Reading a nanobody interface on UDP-glucose 4-epimerase

The target is UDP-glucose 4-epimerase from Bacteroidota, in a sequence that may be one domain of the enzyme, and the binder is a nanobody. Both chains are numbered straight through from their first residue.

Target sequence: MKRVDATDKAKNLIQQLKEKHGDLMFYQAGGCCEGTQPQCFRKGEFYLRYKDVCIGTIEDIEFWVDKDLFEYWKHAHFELDVIDAIGAGGFSLEVPLGKTFKVNYRIFTQDEINLLDEVKLNT

Starting nanobody: QVQLVESGGGLVQAEGSLRLSCLVSGDVGIIYPMGWYRQAPGKQREFVARISRKGDTLYADSVRGRFTISKDNSKKTLYLQMGSLQPEDTAVYYCRLISRGDYWGQGTQVTVSS

The two are predicted to dock like this:
């Protein structure tokens, strides 16, 4: 059972960004009251801390999560999506295109929990 | 705690230039993406430019070719060199850093007169 997946819109945007920027990475930072939006960078452009968690891949691109965020959300499925808005977005590669990556969350079922893929830790 | 302090704003004639600075304090340094947002009267805050850890830059289309973002890691300072300024560039300019937290400076006013 994958922990992270993407809509077709998100996959299409990822391919455009790959063509323009090469290898990519995603990072989801922790926040206490509002989740920060996931951000897309060139691979290695964002500093990963010891024990930050890779929860899986989308189109061969690693999706990294702050270690403290993962403790809150380890039983949630992340669906990467795209909206056509320049909100309070970050410094993500899609922002100049007038788009913003977002995550739709849902809680895994008990059957899904039993089948979850292993995570990878930054060591 | 991280603090961001902007400077270099002011009044300038159209076609003029300004250089904004943002001094970063705290323990994170400048190893995370940093950049500039701006807010004109009656408008929403908008992205201007950012620079990543490795020096990769992005610009809003409205400023591409006129503005240059840079950083000096040893001084923990982010810069925005603004050239060919137009009245439409009049705004409060905010320095922003996104690490594990989301940090904003207090802003510096830029006013471009015709």
């Amino acid at each position: 059972m994958k922990r992270v997946d993407a809509t077709d819109k998100a996959k299409n945007l990822i391919q455009q960004l790959k063509e323009k920027h090469g290898d990519l990475m995603f990072y989801q930072a922790g926040g206490c009251c509002e989740g920060t939006q996931p951000q897309c960078f060139r691979k290695g452009e964002f500093y990963l801390r010891y024990k930050d968690v890779c929860i899986g891949t989308i189109e061969d691109i690693e999706f990294w999560v702050d270690k403290d965020l993962f403790e809150y959300w380890k039983h949630a499925h992340f669906e990467l999506d795209v909206i056509d808005a320049i909100g309070a977005g970050g410094f993500s590669l899609e922002v100049p295109l007038g788009k913003t990556f977002k995550v739709n969350y849902r809680i895994f079922t008990q059957d899904e929990i039993n089948l979850l893929d292993e995570v990878k830790l930054n060591t | 705690q991280v603090q961001l302090v902007e400077s270099g704003g002011g009044l300038v004639q159209a076609e003029g230039s300004l250089r904004l600075s943002c001094l970063v304090s705290g323990d994170v340094g400048i190893i995370y993406p940093m950049g500039w947002y701006r807010q004109a009267p009656g408008k929403q805050r908008e992205f201007v430019a950012r620079i990543s850890r490795k020096g990769d830059t992005l610009y809003a289309d409205s400023v591409r070719g006129r503005f240059t973002i840079s950083k000096d890691n040893s001084k923990k300072t982010l810069y925005l060199q603004m050239g060919s300024l137009q009245p439409e560039d009049t705004a409060v300019y905010y320095c922003r850093l996104i690490s594990r937290g989301d940090y904003w400076g207090q802003g510096t006013q830029v006013t471009v007169s015709s």

Every structure and every effect on binding described here is computed, not observed in an experiment.

Trial 1 makes two replacements in the starting design, Leu58→Pro/Ser99→Tyr. Leu58, in CDR2, rests against the target's Leu93 and Pro96, a greasy patch. Ser99, in CDR3, only brushes the target's Ala29 and Phe46. The pair is predicted to be severely harmful, and the starting design remains the parent. The model can no longer place the binder with confidence, so there are no new contacts to read. Proline is rigid and tyrosine is far bulkier than serine, so either could be at fault, and this trial cannot separate them.

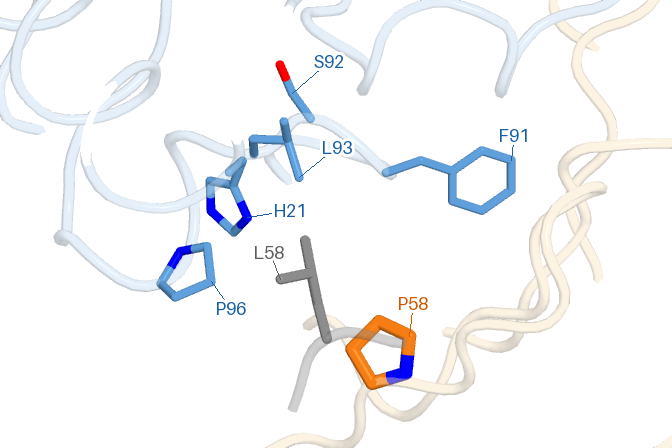
Close-up of Leu58→Pro, with the old side chain in gray, the new one in orange and the target's His21, Phe91, Ser92, Leu93 and Pro96 in blue. Throughout, dashed lines are the polar contacts of just the one model drawn; the description keeps to bonds found in a majority of the models.

Trial 2 tests Ile98→Tyr alone. Ile98 is a CDR3 residue whose side chain sits on the target's Gly90 and Phe91. The replacement is predicted to destabilize the complex, and the parent is kept. Tyr98 does find partners: it hydrogen-bonds to the backbone of the target's Tyr27, Ala29 and Gln37 and lies against Ala29, Gln39, Phe46 and Phe91. Elsewhere, though, the binder's Arg100 gives up its hydrogen bond to Tyr27 and its salt bridge with Asp52, pairing with Asp68 instead, and Ser52 loses its hydrogen bond to Glu45. The likely lesson is that new contacts at one position can cost more than they bring if neighbors are displaced.

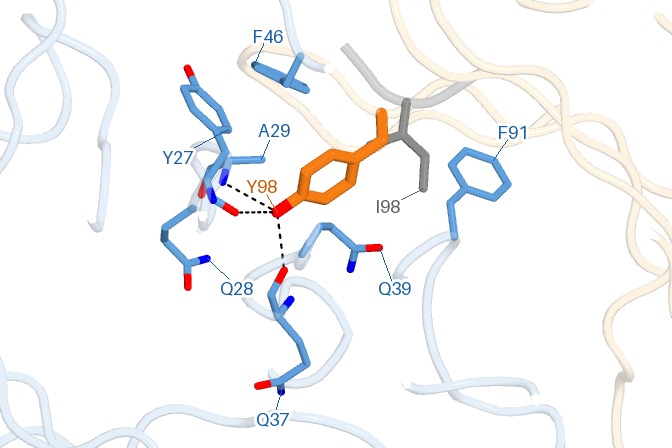
Close-up of Ile98→Tyr with the target's Tyr27, Gln28, Ala29, Gln37, Gln39, Phe46 and Phe91.

Trial 3 turns to CDR1 with Tyr32→Ile. In the parent, Tyr32 stacks its ring near two aromatic target residues, Phe46 and Tyr47. This single change is predicted to destabilize the complex strongly, so the parent stands. The docked position is no longer predicted with confidence. Isoleucine is greasy but has neither an aromatic ring nor a polar group, which probably suits this spot poorly, since the target's charged Arg49 is also nearby.

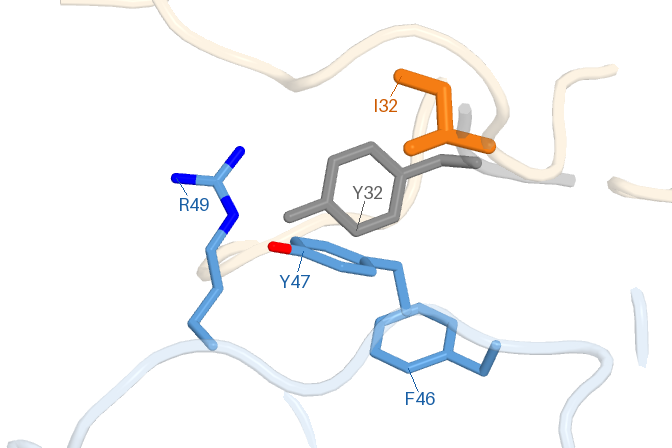
Close-up of Tyr32→Ile with the target's Phe46, Tyr47 and Arg49.

Trial 4 takes Ser99→Tyr by itself. As before, Ser99 makes only a glancing approach to the target's Ala29 and Phe46. The replacement is predicted to be severely harmful on its own, and the parent does not change. Again the model loses a reliable placement. A small side chain has become a large one in CDR3, and lack of room is the probable reason. The result also means that tyrosine at 99 could account for the failure of trial 1, leaving the effect of Pro58 unknown.

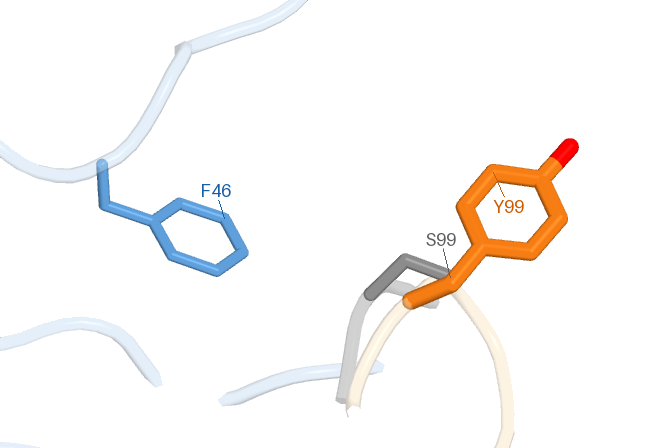
Close-up of Ser99→Tyr with the target's Phe46.

Trial 5 combines Ile30→Thr/Pro33→Phe/Asp102→Tyr. Ile30 in CDR1 and Asp102 in CDR3 have no lasting contact with the target, while Pro33 in CDR1 sits against Phe41, Phe46 and Phe91. Together the three are predicted to be helpful, and the design carrying them becomes the parent. Phe33 lies on the target's Phe41 and Phe91, Tyr102 now reaches Gly35, and Thr30 still touches nothing. The binder's Arg96 also gains a salt bridge with Glu34. A larger aromatic surface at 33 and 102 is a reasonable explanation, but the three changes were never scored apart, so none can claim the gain.

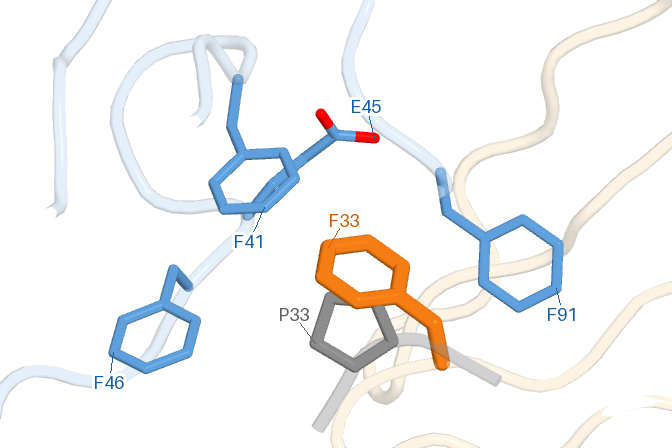
Close-up of Pro33→Phe with the target's Phe41, Glu45, Phe46 and Phe91.

Trial 6 tries Phe33→Tyr/Gly35→Ala/Leu58→Ile on this new parent. Phe33 rests on the target's Phe41 and Phe91, Gly35 just grazes Phe91, and Leu58 covers Leu93 and Pro96. The set is predicted to be severely harmful, and the parent is retained. No dependable placement survives. All three are small changes on paper: one added hydroxyl, one added methyl, one reshaped aliphatic chain. Which of them does the damage cannot be told from this trial.

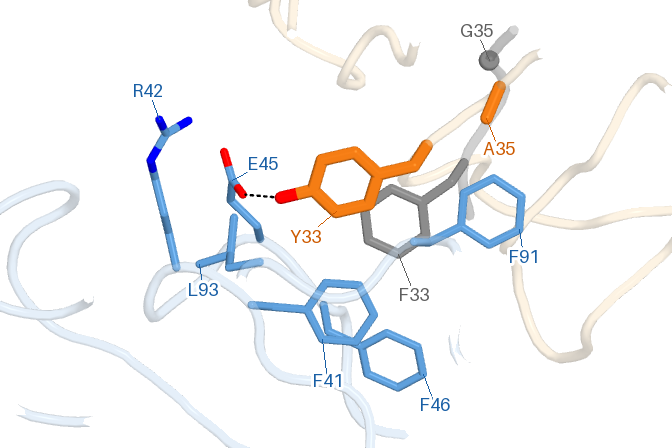
Close-up of Phe33→Tyr and Gly35→Ala with the target's Phe41, Arg42, Glu45, Phe46, Phe91 and Leu93.

Trial 7 brings Phe33→Tyr back with a different companion, Asp56→Glu. Phe33 is placed as before, and Asp56, in CDR2, lies close to the target's Glu45 although both are negatively charged. This pair too is predicted to destabilize the complex strongly, and the parent goes on unchanged. The binder's position is once more uncertain. Glutamate keeps the charge of aspartate and is only longer. The repeated failure with Tyr33 hints that a polar hydroxyl is unwelcome among the target's phenylalanines, though Tyr33 has not been tried alone.

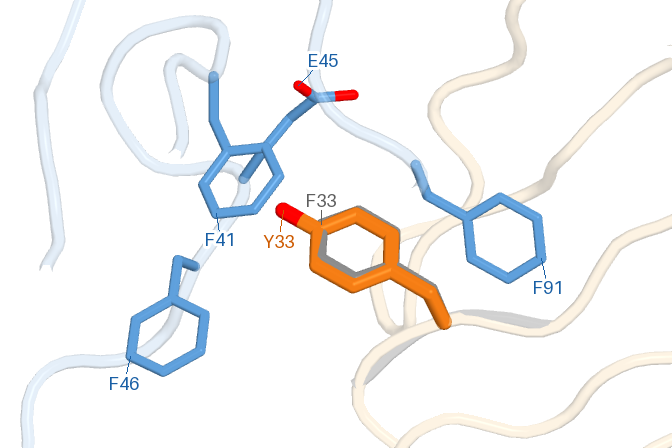
Close-up of Phe33→Tyr, with the variant laid onto the earlier design's pose, and the target's Phe41, Glu45, Phe46 and Phe91.

Trial 8 combines Phe33→Ile/Ser52→Asp/Tyr102→Asp. Phe33 covers the target's Phe41 and Phe91, Ser52 in CDR2 touches Glu45, and Tyr102 touches Gly35. The prediction is again of severe harm, and the parent holds its place. The model gives no trustworthy arrangement for the variant. Asp52 would put a negative charge beside the negative Glu45, a likely contributor, but the loss of the aromatic ring at 33 happens at the same time.

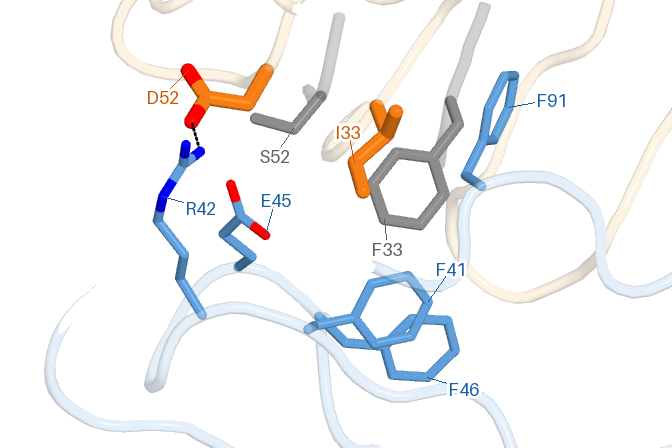
Close-up of Phe33→Ile and Ser52→Asp with the target's Phe41, Arg42, Glu45, Phe46 and Phe91.

Trial 9 returns to position 32 with Tyr32→Asp. In the current parent, Tyr32 leans on the target's Phe46. This single replacement is predicted to stabilize the complex, and it is carried into the parent. Asp32 keeps the contact with Phe46 and adds a salt bridge with the target's Arg49. Opposite charges meeting here probably explain the benefit, and the credit belongs to this one change.

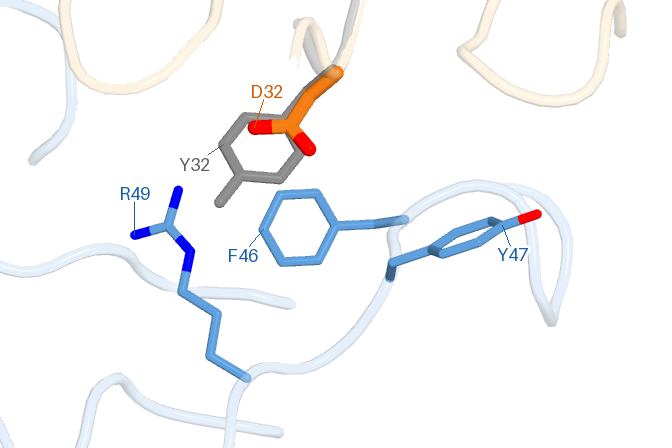
Close-up of Tyr32→Asp with the target's Phe46, Tyr47 and Arg49.

Trial 10 makes a conservative swap in CDR2, Arg50→Lys. Arg50 forms a salt bridge with the target's Glu45, hydrogen-bonds to the backbone of Phe91 and lies against that residue's side, all despite the nearby positive charge of Arg42. The change is predicted to be severely harmful, and the parent stays. Yet Lys50 is modelled with every one of those contacts intact. What disappears is next door: the binder's Asp56 no longer touches Glu45, and Leu58 no longer touches Leu93. These losses may matter, but the contacts do not fully explain so large a drop.

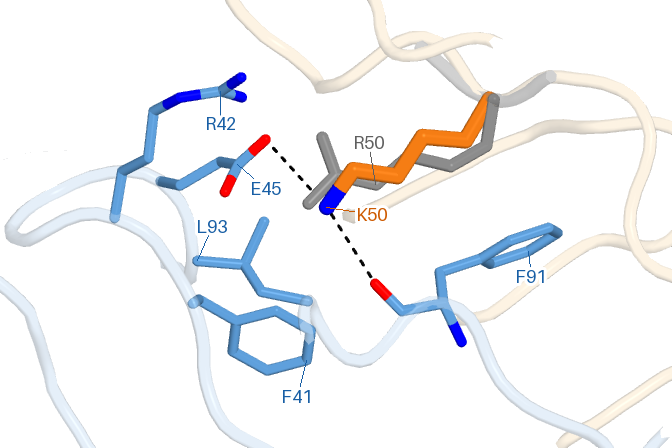
Close-up of Arg50→Lys with the target's Phe41, Arg42, Glu45, Phe91 and Leu93.

Trial 11 is smaller still, Ser52→Thr. Ser52 sits against the target's Glu45. Even so, the replacement is predicted to destabilize the complex strongly, and the parent is not replaced. Thr52 touches Glu45 just as serine did, so the contacts leave the result unexplained. The extra methyl group may be too much for a tight spot.

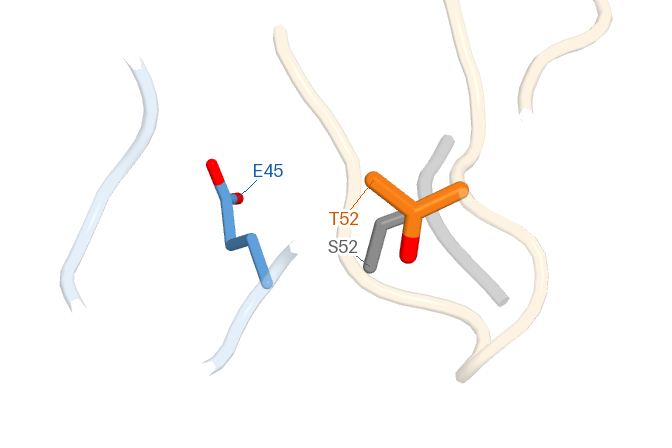
Close-up of Ser52→Thr with the target's Glu45.

Trial 12 examines Thr57→Asp, also in CDR2. Thr57 meets the target through its own backbone, which hydrogen-bonds to Arg42. The replacement is predicted to be harmless, with no real change either way, so the parent is kept. The same backbone hydrogen bond remains. That fits a position where the side chain contributes little.

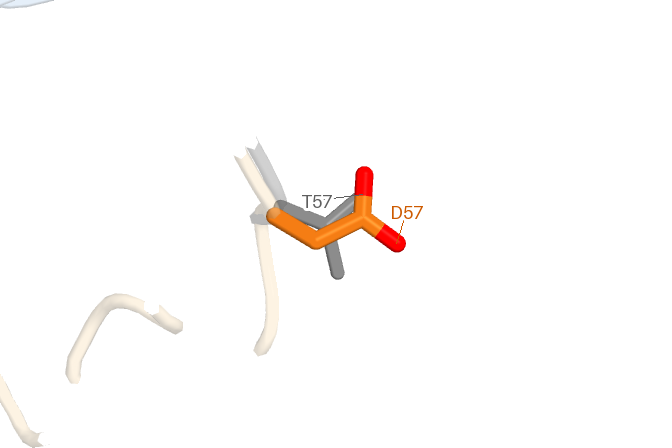
Close-up of Thr57→Asp, where no target residue is close enough to be drawn.

Trial 13 tests Asp32→Tyr/Arg53→Phe/Tyr102→Asp. Asp32 holds its salt bridge with the target's Arg49 and touches Phe46, Arg53 in CDR2 lies on Tyr47, and Tyr102 touches Glu34 and Gly35. Together they are predicted to be severely harmful, and the parent remains. Tyr32 and Phe53 still reach Phe46 and Tyr47, but the salt bridge is gone and Asp102 touches nothing. The binder's Tyr37 and Arg96 also lose contacts with Gly89. Losing the charge pair at 32 probably hurts, in keeping with trial 9, though the shares of the three cannot be divided.

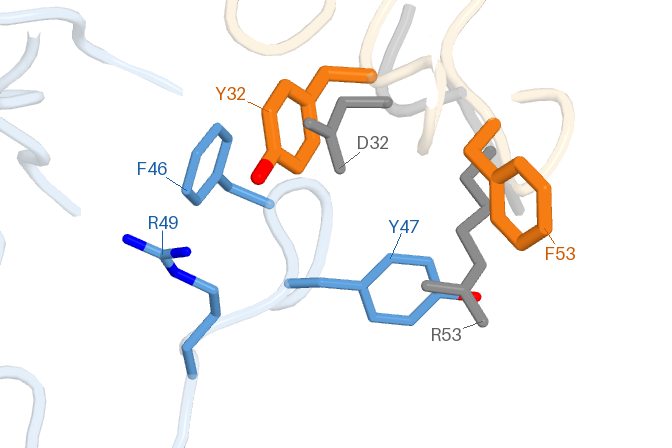
Close-up of Asp32→Tyr and Arg53→Phe with the target's Phe46, Tyr47 and Arg49.

Trial 14 combines Met34→Ile/Ser52→Phe/Tyr102→Thr. Met34, in CDR1, has only a faint contact with the target's Phe91, Ser52 touches Glu45, and Tyr102 touches Glu34 and Gly35. The outcome is predicted to be strongly destabilizing, and the parent is unchanged. Phe52 gains the target's Phe41 while keeping Glu45, Ile34 is placed much like methionine, and Thr102 reaches nothing. Contacts with Gly89 from Tyr37, Arg96 and Trp104 vanish. Phenylalanine is much larger than serine, and since threonine alone already fails at 52, size there is a plausible culprit.

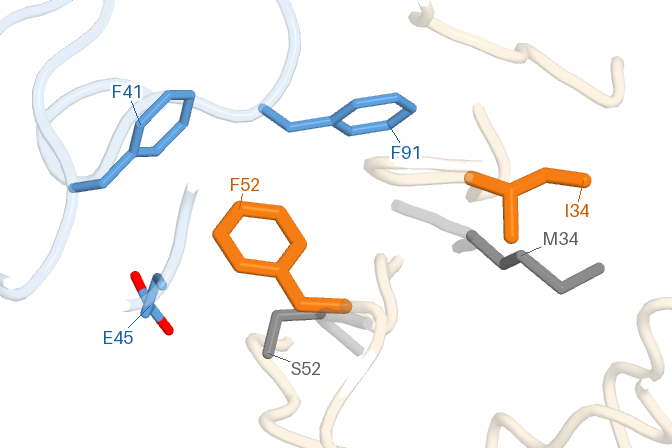
Close-up of Ser52→Phe and Met34→Ile with the target's Phe41, Glu45 and Phe91.

Trial 15 pairs two CDR3 replacements, Ile98→Ser/Tyr102→Asp. Ile98 lies on the target's Phe91, and Tyr102 touches Glu34 and Gly35. The pair is predicted to be harmless, about level with the parent, which is kept. Ser98 still touches Phe91, while Asp102 has no lasting contact, and Tyr37 and Arg96 lose their hold on Gly89. Contacts are lost without a predicted penalty, and the model does not show why. It does suggest that neither Ile98 nor Tyr102 is indispensable in this parent.

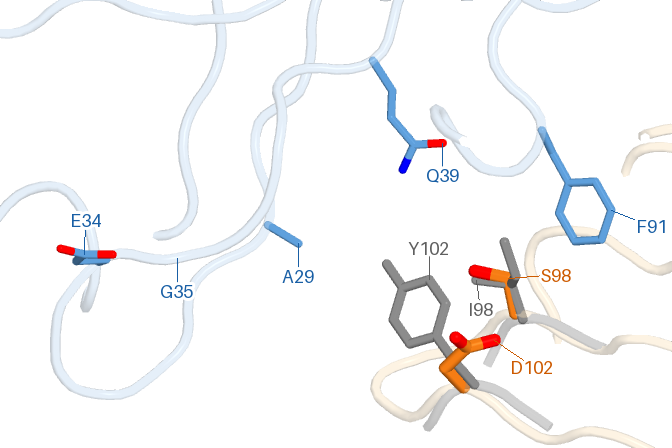
Close-up of Tyr102→Asp and Ile98→Ser with the target's Ala29, Glu34, Gly35, Gln39 and Phe91.

Trial 16 joins Val28→Ile/Ile98→Tyr. Val28, in CDR1, has no lasting contact with the target, and Ile98 rests on Phe91. The two are predicted to be helpful, and this design becomes the parent. Ile28 still touches nothing. Tyr98 hydrogen-bonds to the target's Gln39 and lies against Phe46 and Phe91, and the binder's Arg100 now hydrogen-bonds to Tyr27. In trial 2, tyrosine at 98 came with the loss of that same Arg100 bond, so the surrounding design probably decides whether it fits. Ile28 was not tested alone, so its share is unknown.

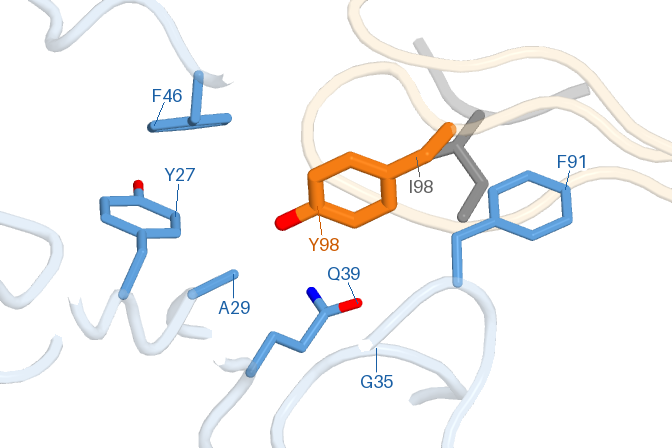
Close-up of Ile98→Tyr with the target's Tyr27, Ala29, Gly35, Gln39, Phe46 and Phe91.

The last design is the best of the run, predicted to be a large improvement on the start. It differs by Val28→Ile, Ile30→Thr, Tyr32→Asp, Pro33→Phe, Ile98→Tyr and Asp102→Tyr.

Final nanobody: QVQLVESGGGLVQAEGSLRLSCLVSGDIGTIDFMGWYRQAPGKQREFVARISRKGDTLYADSVRGRFTISKDNSKKTLYLQMGSLQPEDTAVYYCRLYSRGYYWGQGTQVTVSS

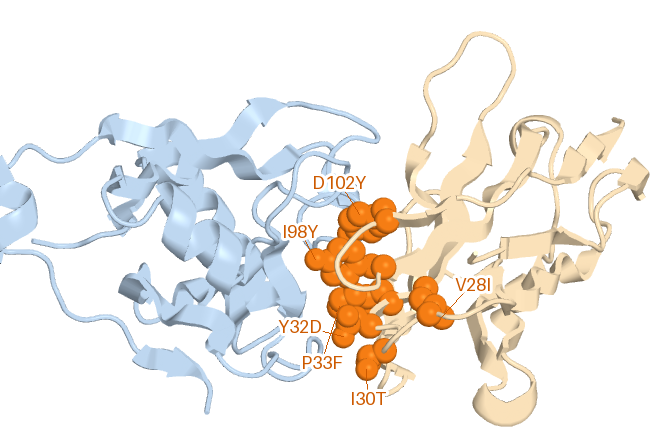
The whole final complex, with the target in pale blue, the binder in pale orange and the side chains that differ from the start as orange spheres.

Taken together, the predictions favor a binder that covers the target's greasy surface and answers the charges around it. Phe33, Phe47 and Tyr98 share the patch formed by Phe41, Phe46, Phe91 and Val95, while Leu58 covers Leu93 and Pro96. At 33, phenylalanine is the safest choice so far, as every set that replaced it with tyrosine or isoleucine failed, always with other changes present. Tyrosine at 98 looks useful only when Arg100 keeps its place.

Around that patch, the favored side chains carry charge. Position 32 wants an acid to meet Arg49, the clearest single gain. Position 50 wants arginine rather than lysine, and Arg100 is modelled bridging Asp52 and Asp66. Arg96 pairs with Glu34.

The predictions advise against bulk at 99 and against even a slight enlargement of Ser52. Position 57 tolerates aspartate. Tyr102 makes many contacts in the final model, but losing it alongside Ile98 cost nothing earlier, so its value remains open.